# Nanobody variants against a reverse transcriptase-like protein

The target is a reverse transcriptase-like protein from Nostocaceae, or possibly one domain of it.

Target sequence: MHYYSHPGFNHISSSQVTVYCYAISKKNPGWSIAATYNLDRKILATTRQYLGDVPKNIAEYHSIILGLKKSQELNFRNVMLCSNNLRVINQLQGFGEVDDLALMPLYHQVILLLSRFQFYKLEYRSWSEMKVMFSTILDMTEK

Starting nanobody, numbered sequentially along the chain: DVQLVESGGGLVQPGGSLRLSCAASESIFGLGLMAWYRQGPGEQRELVAVIQRSGNTIYADSVKGRFTISRDNAKNMVYLLMSNLRPEDTAVYYCNRFQIGPWGQGTQVTVSS

The predicted pose of the binder on its target:
């Protein structure tokens, strides 16, 4: 049983979403995918973008942009962003530098998108958890 | 722990300038992103500017071209040079990592005609 969260900065809101972001790059075509869930674990939206043959980090940043834009479009103010890419999570948390010229504009866009939310959190998720969240989308993109 | 000290705020006329300073502990400052936020009366806290350890910067549209964020990694200091100040820039200014976390006391900036 959980009692209290940390004092001070806890935001309790029914307007929170969890966004799972992933990129498919093992096969052509490559895709960026985001899935948005409410607190009751019901899917609210799925978004995908065909990118062709792009580097994995590029596709993963695009998947984050898709998810954050959809969450903002749906008028959610609080977001938990989940990814299985620890490097991207670390970069967005400031523990890794982004100095790749192709990646820099996407990184800037994500930083600005995150800043528009009232509350956001970045979390790593294992591939096994991520796969469950995308099962319907993965079937659709492989057809 | 709370190891953030913001300073440099004050009362200034529209069009004026101020330079804010932030002393942060190594555990907060480290290799991470540092940011300035502000909170106006009755408003929610909003991002003003972000700076990477390398010096790369990102600005909110409302302050782009008027404010300059900088950092001194050797001294664990972050600065915000504010120019051409407007009444809507009136707020308590906070520095922190680019993430939700413990906040300092902030420093009040009041732009009054």
């Amino acid at each position: 049983m959980h009692y209290y969260s940390h004092p001070g900065f806890n935001h309790i809101s029914s307007s929170q979403v969890t966004v799972y972001c992933y990129a498919i790059s093992k096969k052509n075509p490559g895709w960026s995918i985001a899935a948005t869930y409410n607190l009751d674990r019901k899917i609210l939206a799925t978004t995908r973008q065909y990118l062709g043959d792009v580097p994995k980090n590029i596709a993963e940043y695009h998947s984050i942009i898709l998810g954050l834009k959809k969450s903002q479009e749906l008028n959610f103010r609080n977001v938990m962003l989940c990814s299985n890419n620890l490097r991207v999570i670390n970069q967005l948390q400031g523990f890794g530098e982004v100095d790749d010229l192709a990646l820099m504009p996407l990184y800037h866009q994500v930083i600005l998108l995150l800043s528009r939310f009232q509350f956001y959190k970045l979390e790593y998720r294992s591939w096994s958890e991520m796969k469950v969240m995308f099962s319907t989308i993965l079937d659709m993109t492989e057809k | 722990d709370v190891q953030l000290v913001e300073s440099g705020g004050g009362l200034v006329q529209p069009g004026g300038s101020l330079r804010l300073s932030c002393a942060a502990s190594e555990s907060i400052f480290g290799l991470g992103l540092m940011a300035w936020y502000r909170q106006g009366p009755g408003e929610q806290r909003e991002l003003v500017a972000v700076i990477q350890r390398s010096g790369n910067t990102i600005y909110a549209d409302s302050v782009k071209g008027r404010f300059t964020i900088s950092r001194d990694n050797a001294k664990n200091m972050v600065y915000l040079l504010m120019s051409n100040l407007r009444p809507e820039d009136t707020a308590v200014y906070y520095c922190n990592r680019f993430q939700i976390g413990p906040w300092g006391q902030g420093t009040q900036v009041t732009v009054s005609s």

All structures and binding outcomes here are computed predictions, and none is an experimental measurement.

## 1. Isoleucine in place of Arg53

The backbone of binder Arg53, in CDR2, hydrogen-bonds to target Glu97. Isoleucine here is predicted to worsen binding greatly, so the starting sequence remains the working design. The variant yields no reliable bound structure. A hydrophobic, β-branched side chain may suit this loop poorly.

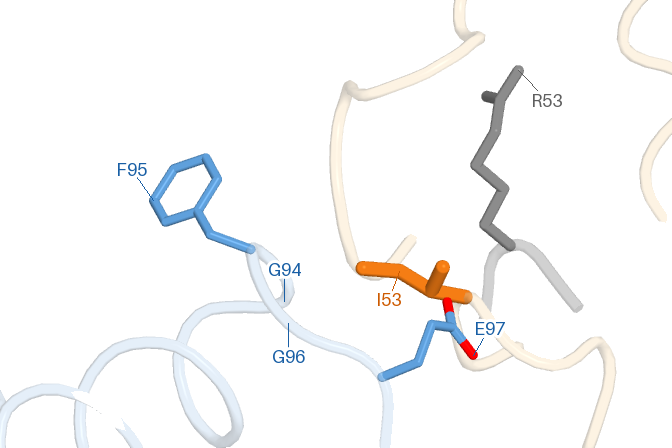
Isoleucine (orange) in place of Arg53 (gray), overlaid on the earlier pose, with target Gly94 to Glu97 (blue). Each close-up shows one of several predicted models, with close polar atoms joined by dashes; the text counts only contacts that most of the models share.

## 2. Phenylalanine in place of Gln99, valine in place of Ile100

In CDR3, Gln99 grazes target Gln93 and Tyr120, while Ile100 rests against target Phe119. In our computational screen, the pair leaves binding about unchanged and is not kept. Phe99 packs against target Tyr120, but Val100 has no stable contact, so gain and loss may cancel.

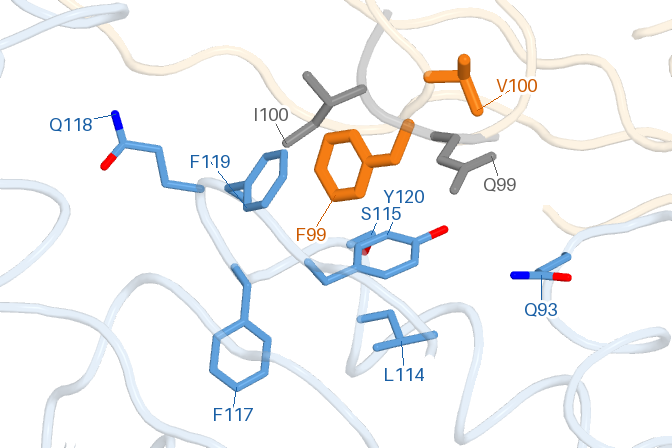
Phenylalanine and valine in place of Gln99 and Ile100, with target Gln93, Phe119 and Tyr120.

## 3. Asparagine in place of Gln99, valine in place of Ile100

This variant alters the same residues, beside target Gln93, Phe119 and Tyr120. It is predicted to match the working design, which stays. Asn99 lies against target Tyr120, and Val100 again loses target Phe119. Alongside valine, position 99 appears to accept polar and aromatic side chains alike.

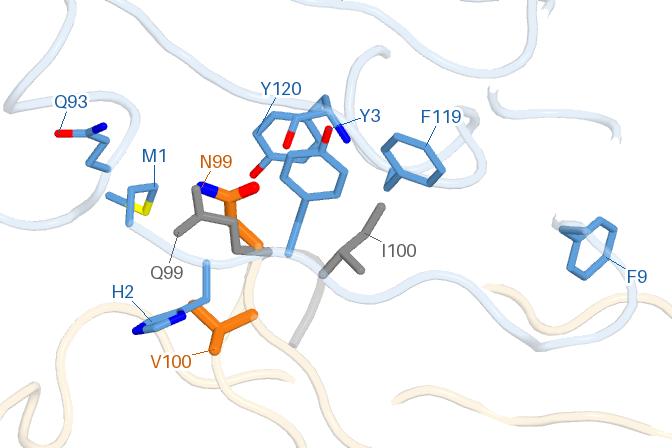
Asparagine and valine in place of Gln99 and Ile100, with target Phe9, Gln93, Phe119 and Tyr120.

## 4. Lysine in place of Gln52

Gln52, in CDR2, sits against target Tyr107. With lysine in place, predicted binding is far weaker, and the edit is dropped. No dependable pose emerges, but burying a positive charge in a partly hydrophobic site is a plausible cost.

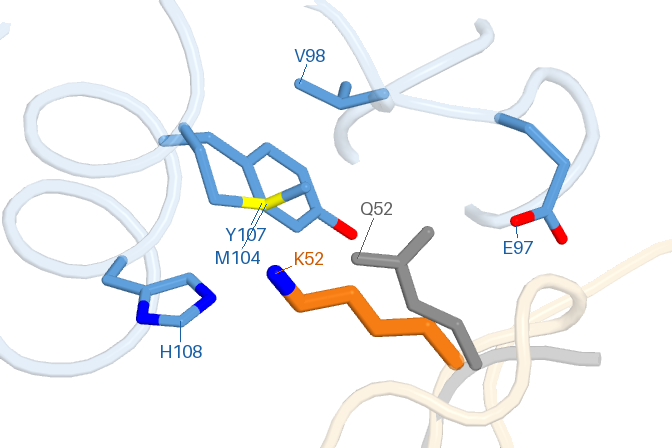
Lysine in place of Gln52, overlaid on the earlier pose, with target Glu97, Val98, Met104 and Tyr107.

## 5. Lysine in place of Ser54, asparagine in place of Phe98

Ser54 in CDR2 hydrogen-bonds to target Glu97. Phe98 in CDR3 packs against target Ile111, Leu114 and Tyr120, and its backbone bonds to that tyrosine. Together, the edits are expected to worsen binding sharply and are discarded. The binder cannot be placed confidently. Losing aromatic packing is a likely cause, although neither edit is tested alone.

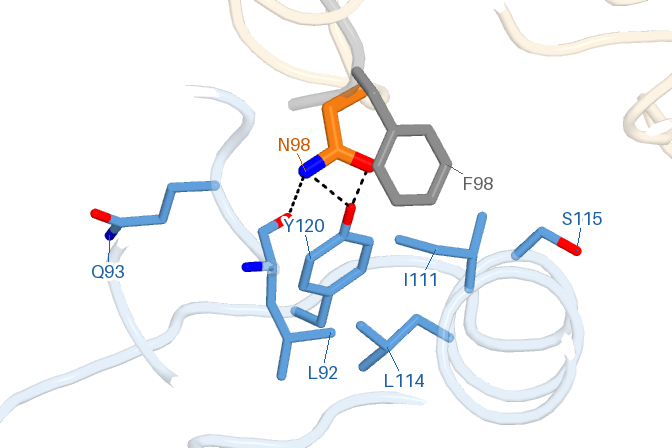
Asparagine in place of Phe98, with target Ile111, Leu114, Ser115 and Tyr120.

## 6. Proline in place of Ile100

Binder Ile100 contacts target Phe119. Our screen predicts that proline strengthens binding, and it enters the working design. Pro100 makes no lasting target contact, so contacts do not explain the gain. Its restricted backbone may help shape CDR3 in this setting.

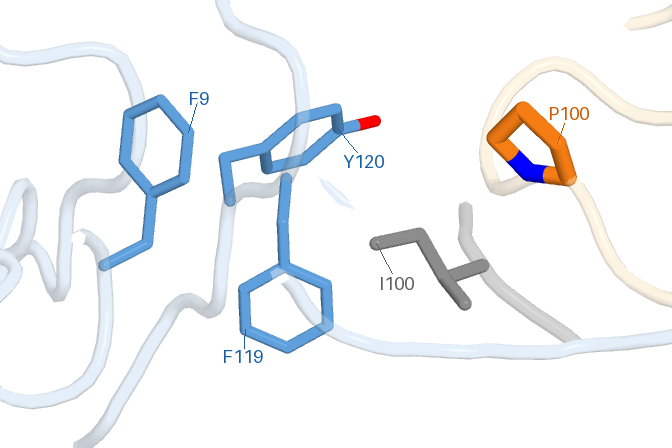
Proline in place of Ile100, with target Phe9, Phe119 and Tyr120.

## 7. Glutamine in place of Arg53, valine in place of Ile58

In CDR2, Arg53 now only brushes target Glu97, while Ile58 lies on target helix residues Tyr107, His108, Ile111 and Leu112. The binder with both edits is predicted to outbind the working design and replaces it.

Gln53 forms a backbone-to-backbone hydrogen bond with target Gly94, and Val58 retains the helix contacts. Binder Val50 gains target Ile111, and binder Gln52 meets target Gly94 and bonds to the backbone of target Gln91. Binder Ser54 loses its bond to target Glu97. CDR2 seems to settle into a better fit, though neither edit can be credited separately.

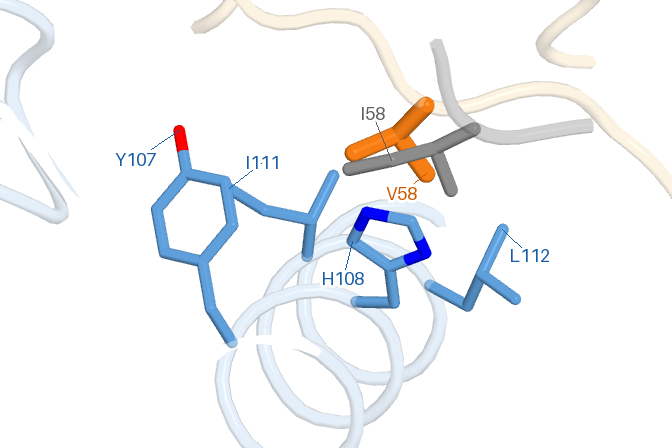
Valine in place of Ile58, with target Tyr107, His108, Ile111 and Leu112.

## 8. Aspartate in place of Leu31

Leu31, in CDR1, lightly touches target Phe95. With aspartate in place, modelled binding is weaker, so leucine stays. Asp31 makes the same marginal contact, which leaves the decline unexplained, though a carboxylate may be unfavorable beside the aromatic ring.

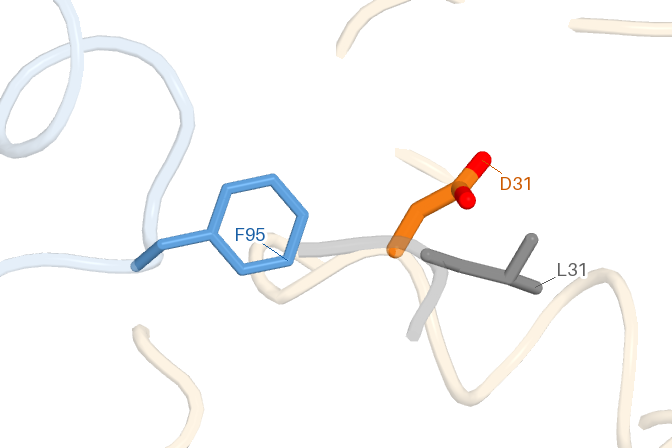
Aspartate in place of Leu31, with target Phe95.

## 9. Methionine in place of Gln52

Binder Gln52 now hydrogen-bonds to the target backbone at Gln91 and Gly96 and rests on target Gly94. Methionine is predicted to improve binding and is carried forward. Met52 packs against target Gln91, Gly94, Val98 and Tyr107. The broader fit of this flexible, uncharged side chain may outweigh the lost bonds.

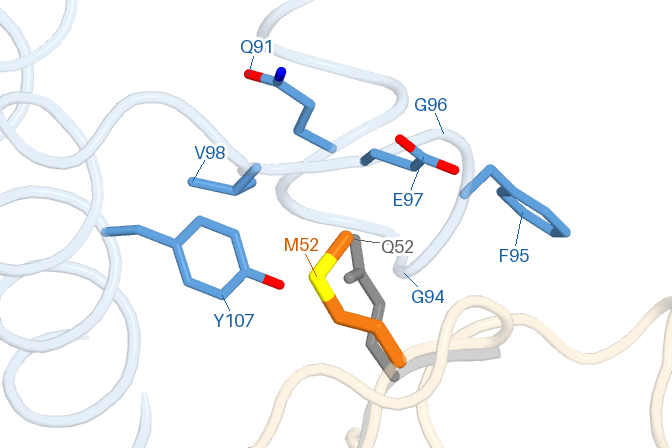
Methionine in place of Gln52, with target Gln91, Gly94, Val98 and Tyr107.

## 10. Isoleucine in place of Pro100

This edit restores the original residue where binder Pro100 skims target Gln118 and Phe119. In our computational screen, binding is essentially unchanged, and proline stays. Ile100 only grazes target Ser5. Proline's earlier advantage apparently depends on the rest of the binder.

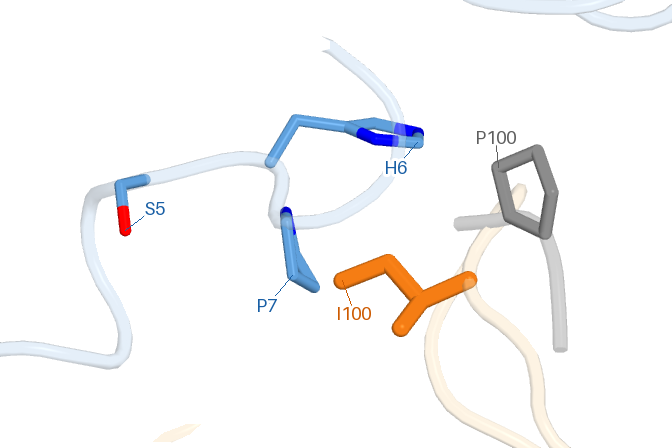
Isoleucine in place of Pro100, with the old binder overlaid on the new pose near target Ser5, His6 and Pro7.

## 11. Methionine in place of Leu33, asparagine in place of Pro100

Leu33 in CDR1 packs against target Gln93 and Gly94, sharing a backbone-to-backbone hydrogen bond with the former. Binder Pro100 skims target Gln118 and Phe119. The binder with both edits is predicted to underperform the working design by a wide margin and is set aside.

Met33 adds target Ile111 but loses the backbone bond, while Asn100 bonds to the target backbone at Phe117 and Gln118. Binder Val50 loses target Ile111, and binder Met52 loses target Gln91 and Val98. The longer Met33 may crowd CDR2, although its effect is not isolated.

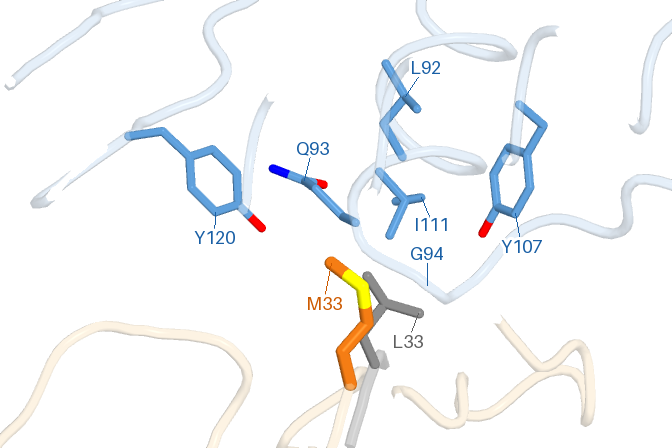
Methionine in place of Leu33, with target Gln93, Gly94 and Ile111.

## 12. Serine in place of Tyr59

Tyr59, in CDR2, just reaches target Leu112. With serine in place, computed binding is about the same, and tyrosine is retained. The Ser59 backbone hydrogen-bonds to target His108, apparently with little net benefit.

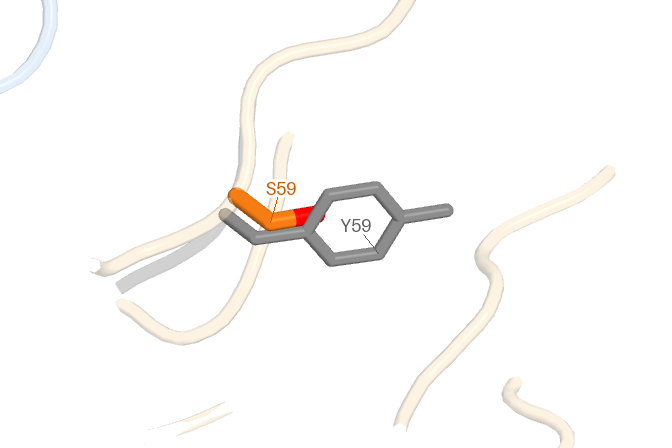
Serine in place of Tyr59, with no target residue close enough to draw.

## 13. Phenylalanine in place of Tyr59

Binder Tyr59 still has only a glancing contact with target Leu112. Consider removing its hydroxyl, which is predicted to leave binding alone and is not adopted. Phe59 keeps that faint contact, suggesting that this side chain contributes little.

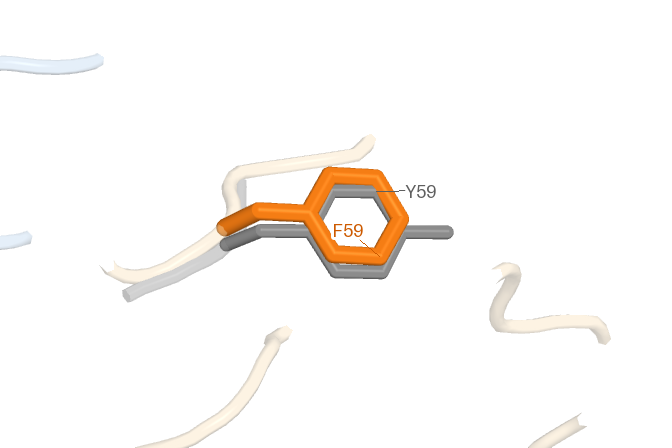
Phenylalanine in place of Tyr59, with no target residue near enough to show.

## 14. Tryptophan in place of Gln99, tyrosine in place of Gly101

In CDR3, Gln99 now lies against target Tyr120 and hydrogen-bonds to its backbone, while Gly101 has no consistent target contact. Our screen predicts much weaker binding, and neither edit is kept. Trp99 loses the bond and scarcely reaches target Tyr120, and Tyr101 finds no stable partner. The lost bond, added bulk or loss of glycine's flexibility could each contribute.

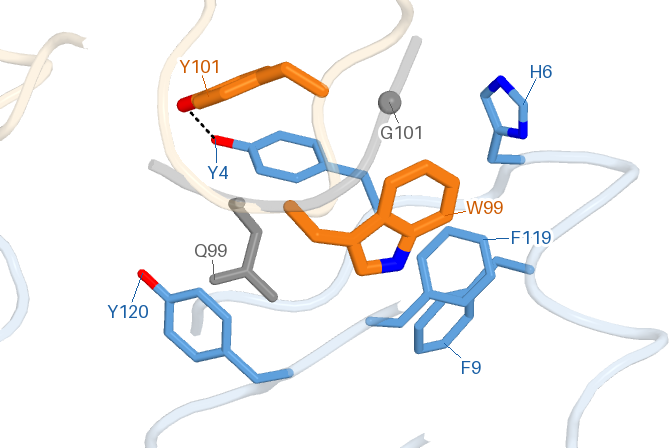
Tryptophan and tyrosine in place of Gln99 and Gly101, with the old binder overlaid on the new pose near target Phe9, Phe119 and Tyr120.

## 15. Asparagine in place of Met52, proline in place of Thr57

In CDR2, Met52 contacts target Gln91, Gly94, Val98 and Tyr107, whereas Thr57 has no steady partner. The binder with both edits is predicted to outbind the working design and succeeds it.

Asn52 rests on target Gly94 and bonds to the backbone of target Gly96, while the Pro57 backbone bonds to target His108. Binder Leu33 loses its backbone bond with target Gln93. The new bonds and a stiffer loop may explain the gain, which belongs to the pair.

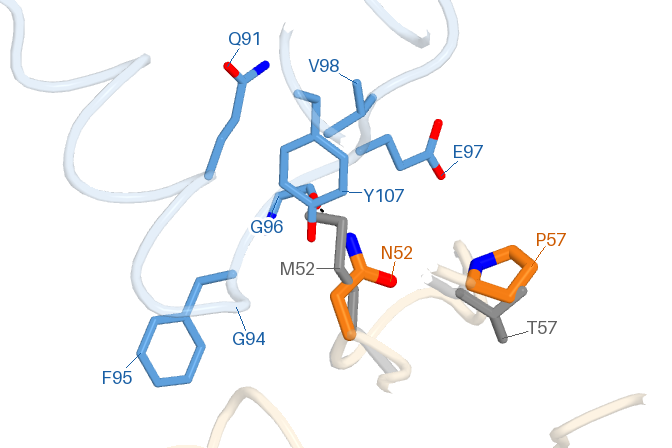
Asparagine and proline in place of Met52 and Thr57, with target Gly94, Gly96, Val98 and Tyr107.

## What the target wants from a binder

The best design carries Asn52, Gln53, Pro57, Val58 and Pro100. Its interface is modelled with confidence, and its predicted binding is far better than that of the starting nanobody.

Final sequence: DVQLVESGGGLVQPGGSLRLSCAASESIFGLGLMAWYRQGPGEQRELVAVINQSGNPVYADSVKGRFTISRDNAKNMVYLLMSNLRPEDTAVYYCNRFQPGPWGQGTQVTVSS

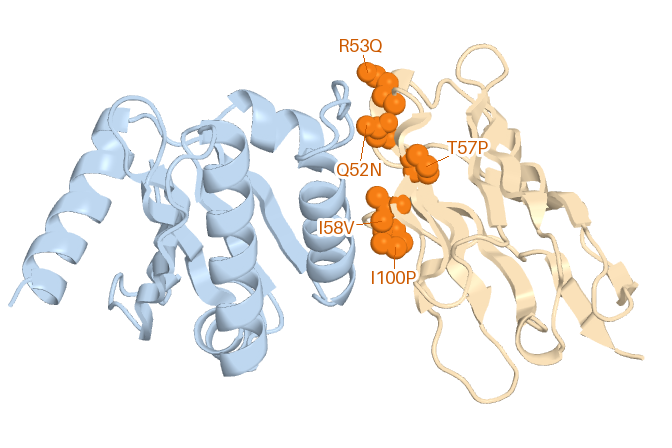
The final complex, with the target pale blue, the binder pale orange and side chains that differ from the start as orange spheres.

The predictions favor hydrophobic side chains over the target helix around Ile111. Binder Val50 and Val58 supply compact aliphatic groups, and aromatic Phe98 spans target Ile111, Leu114, Ser115 and Tyr120. Beside it, polar Gln99 bonds to the backbone of target Tyr120.

Along the target stretch from Gln93 to Val98, they favor uncharged residues and hydrogen bonds involving the backbone. Binder Asn52, Gln53 and Asn56 bond to target Gly96, Gly94 and Val98, respectively, while binder Leu33 and Ser54 add packing. Methionine also suits position 52, and binder Pro57 links CDR2 to target His108.

Binder position 59 tolerates change, and position 100 accepts proline or isoleucine once CDR2 is reshaped. The predictions disfavor lysine at 52, isoleucine at 53 and aspartate at 31. They also disfavor Lys54 with Asn98, Met33 with Asn100, and Trp99 with Tyr101, each tested only as a pair.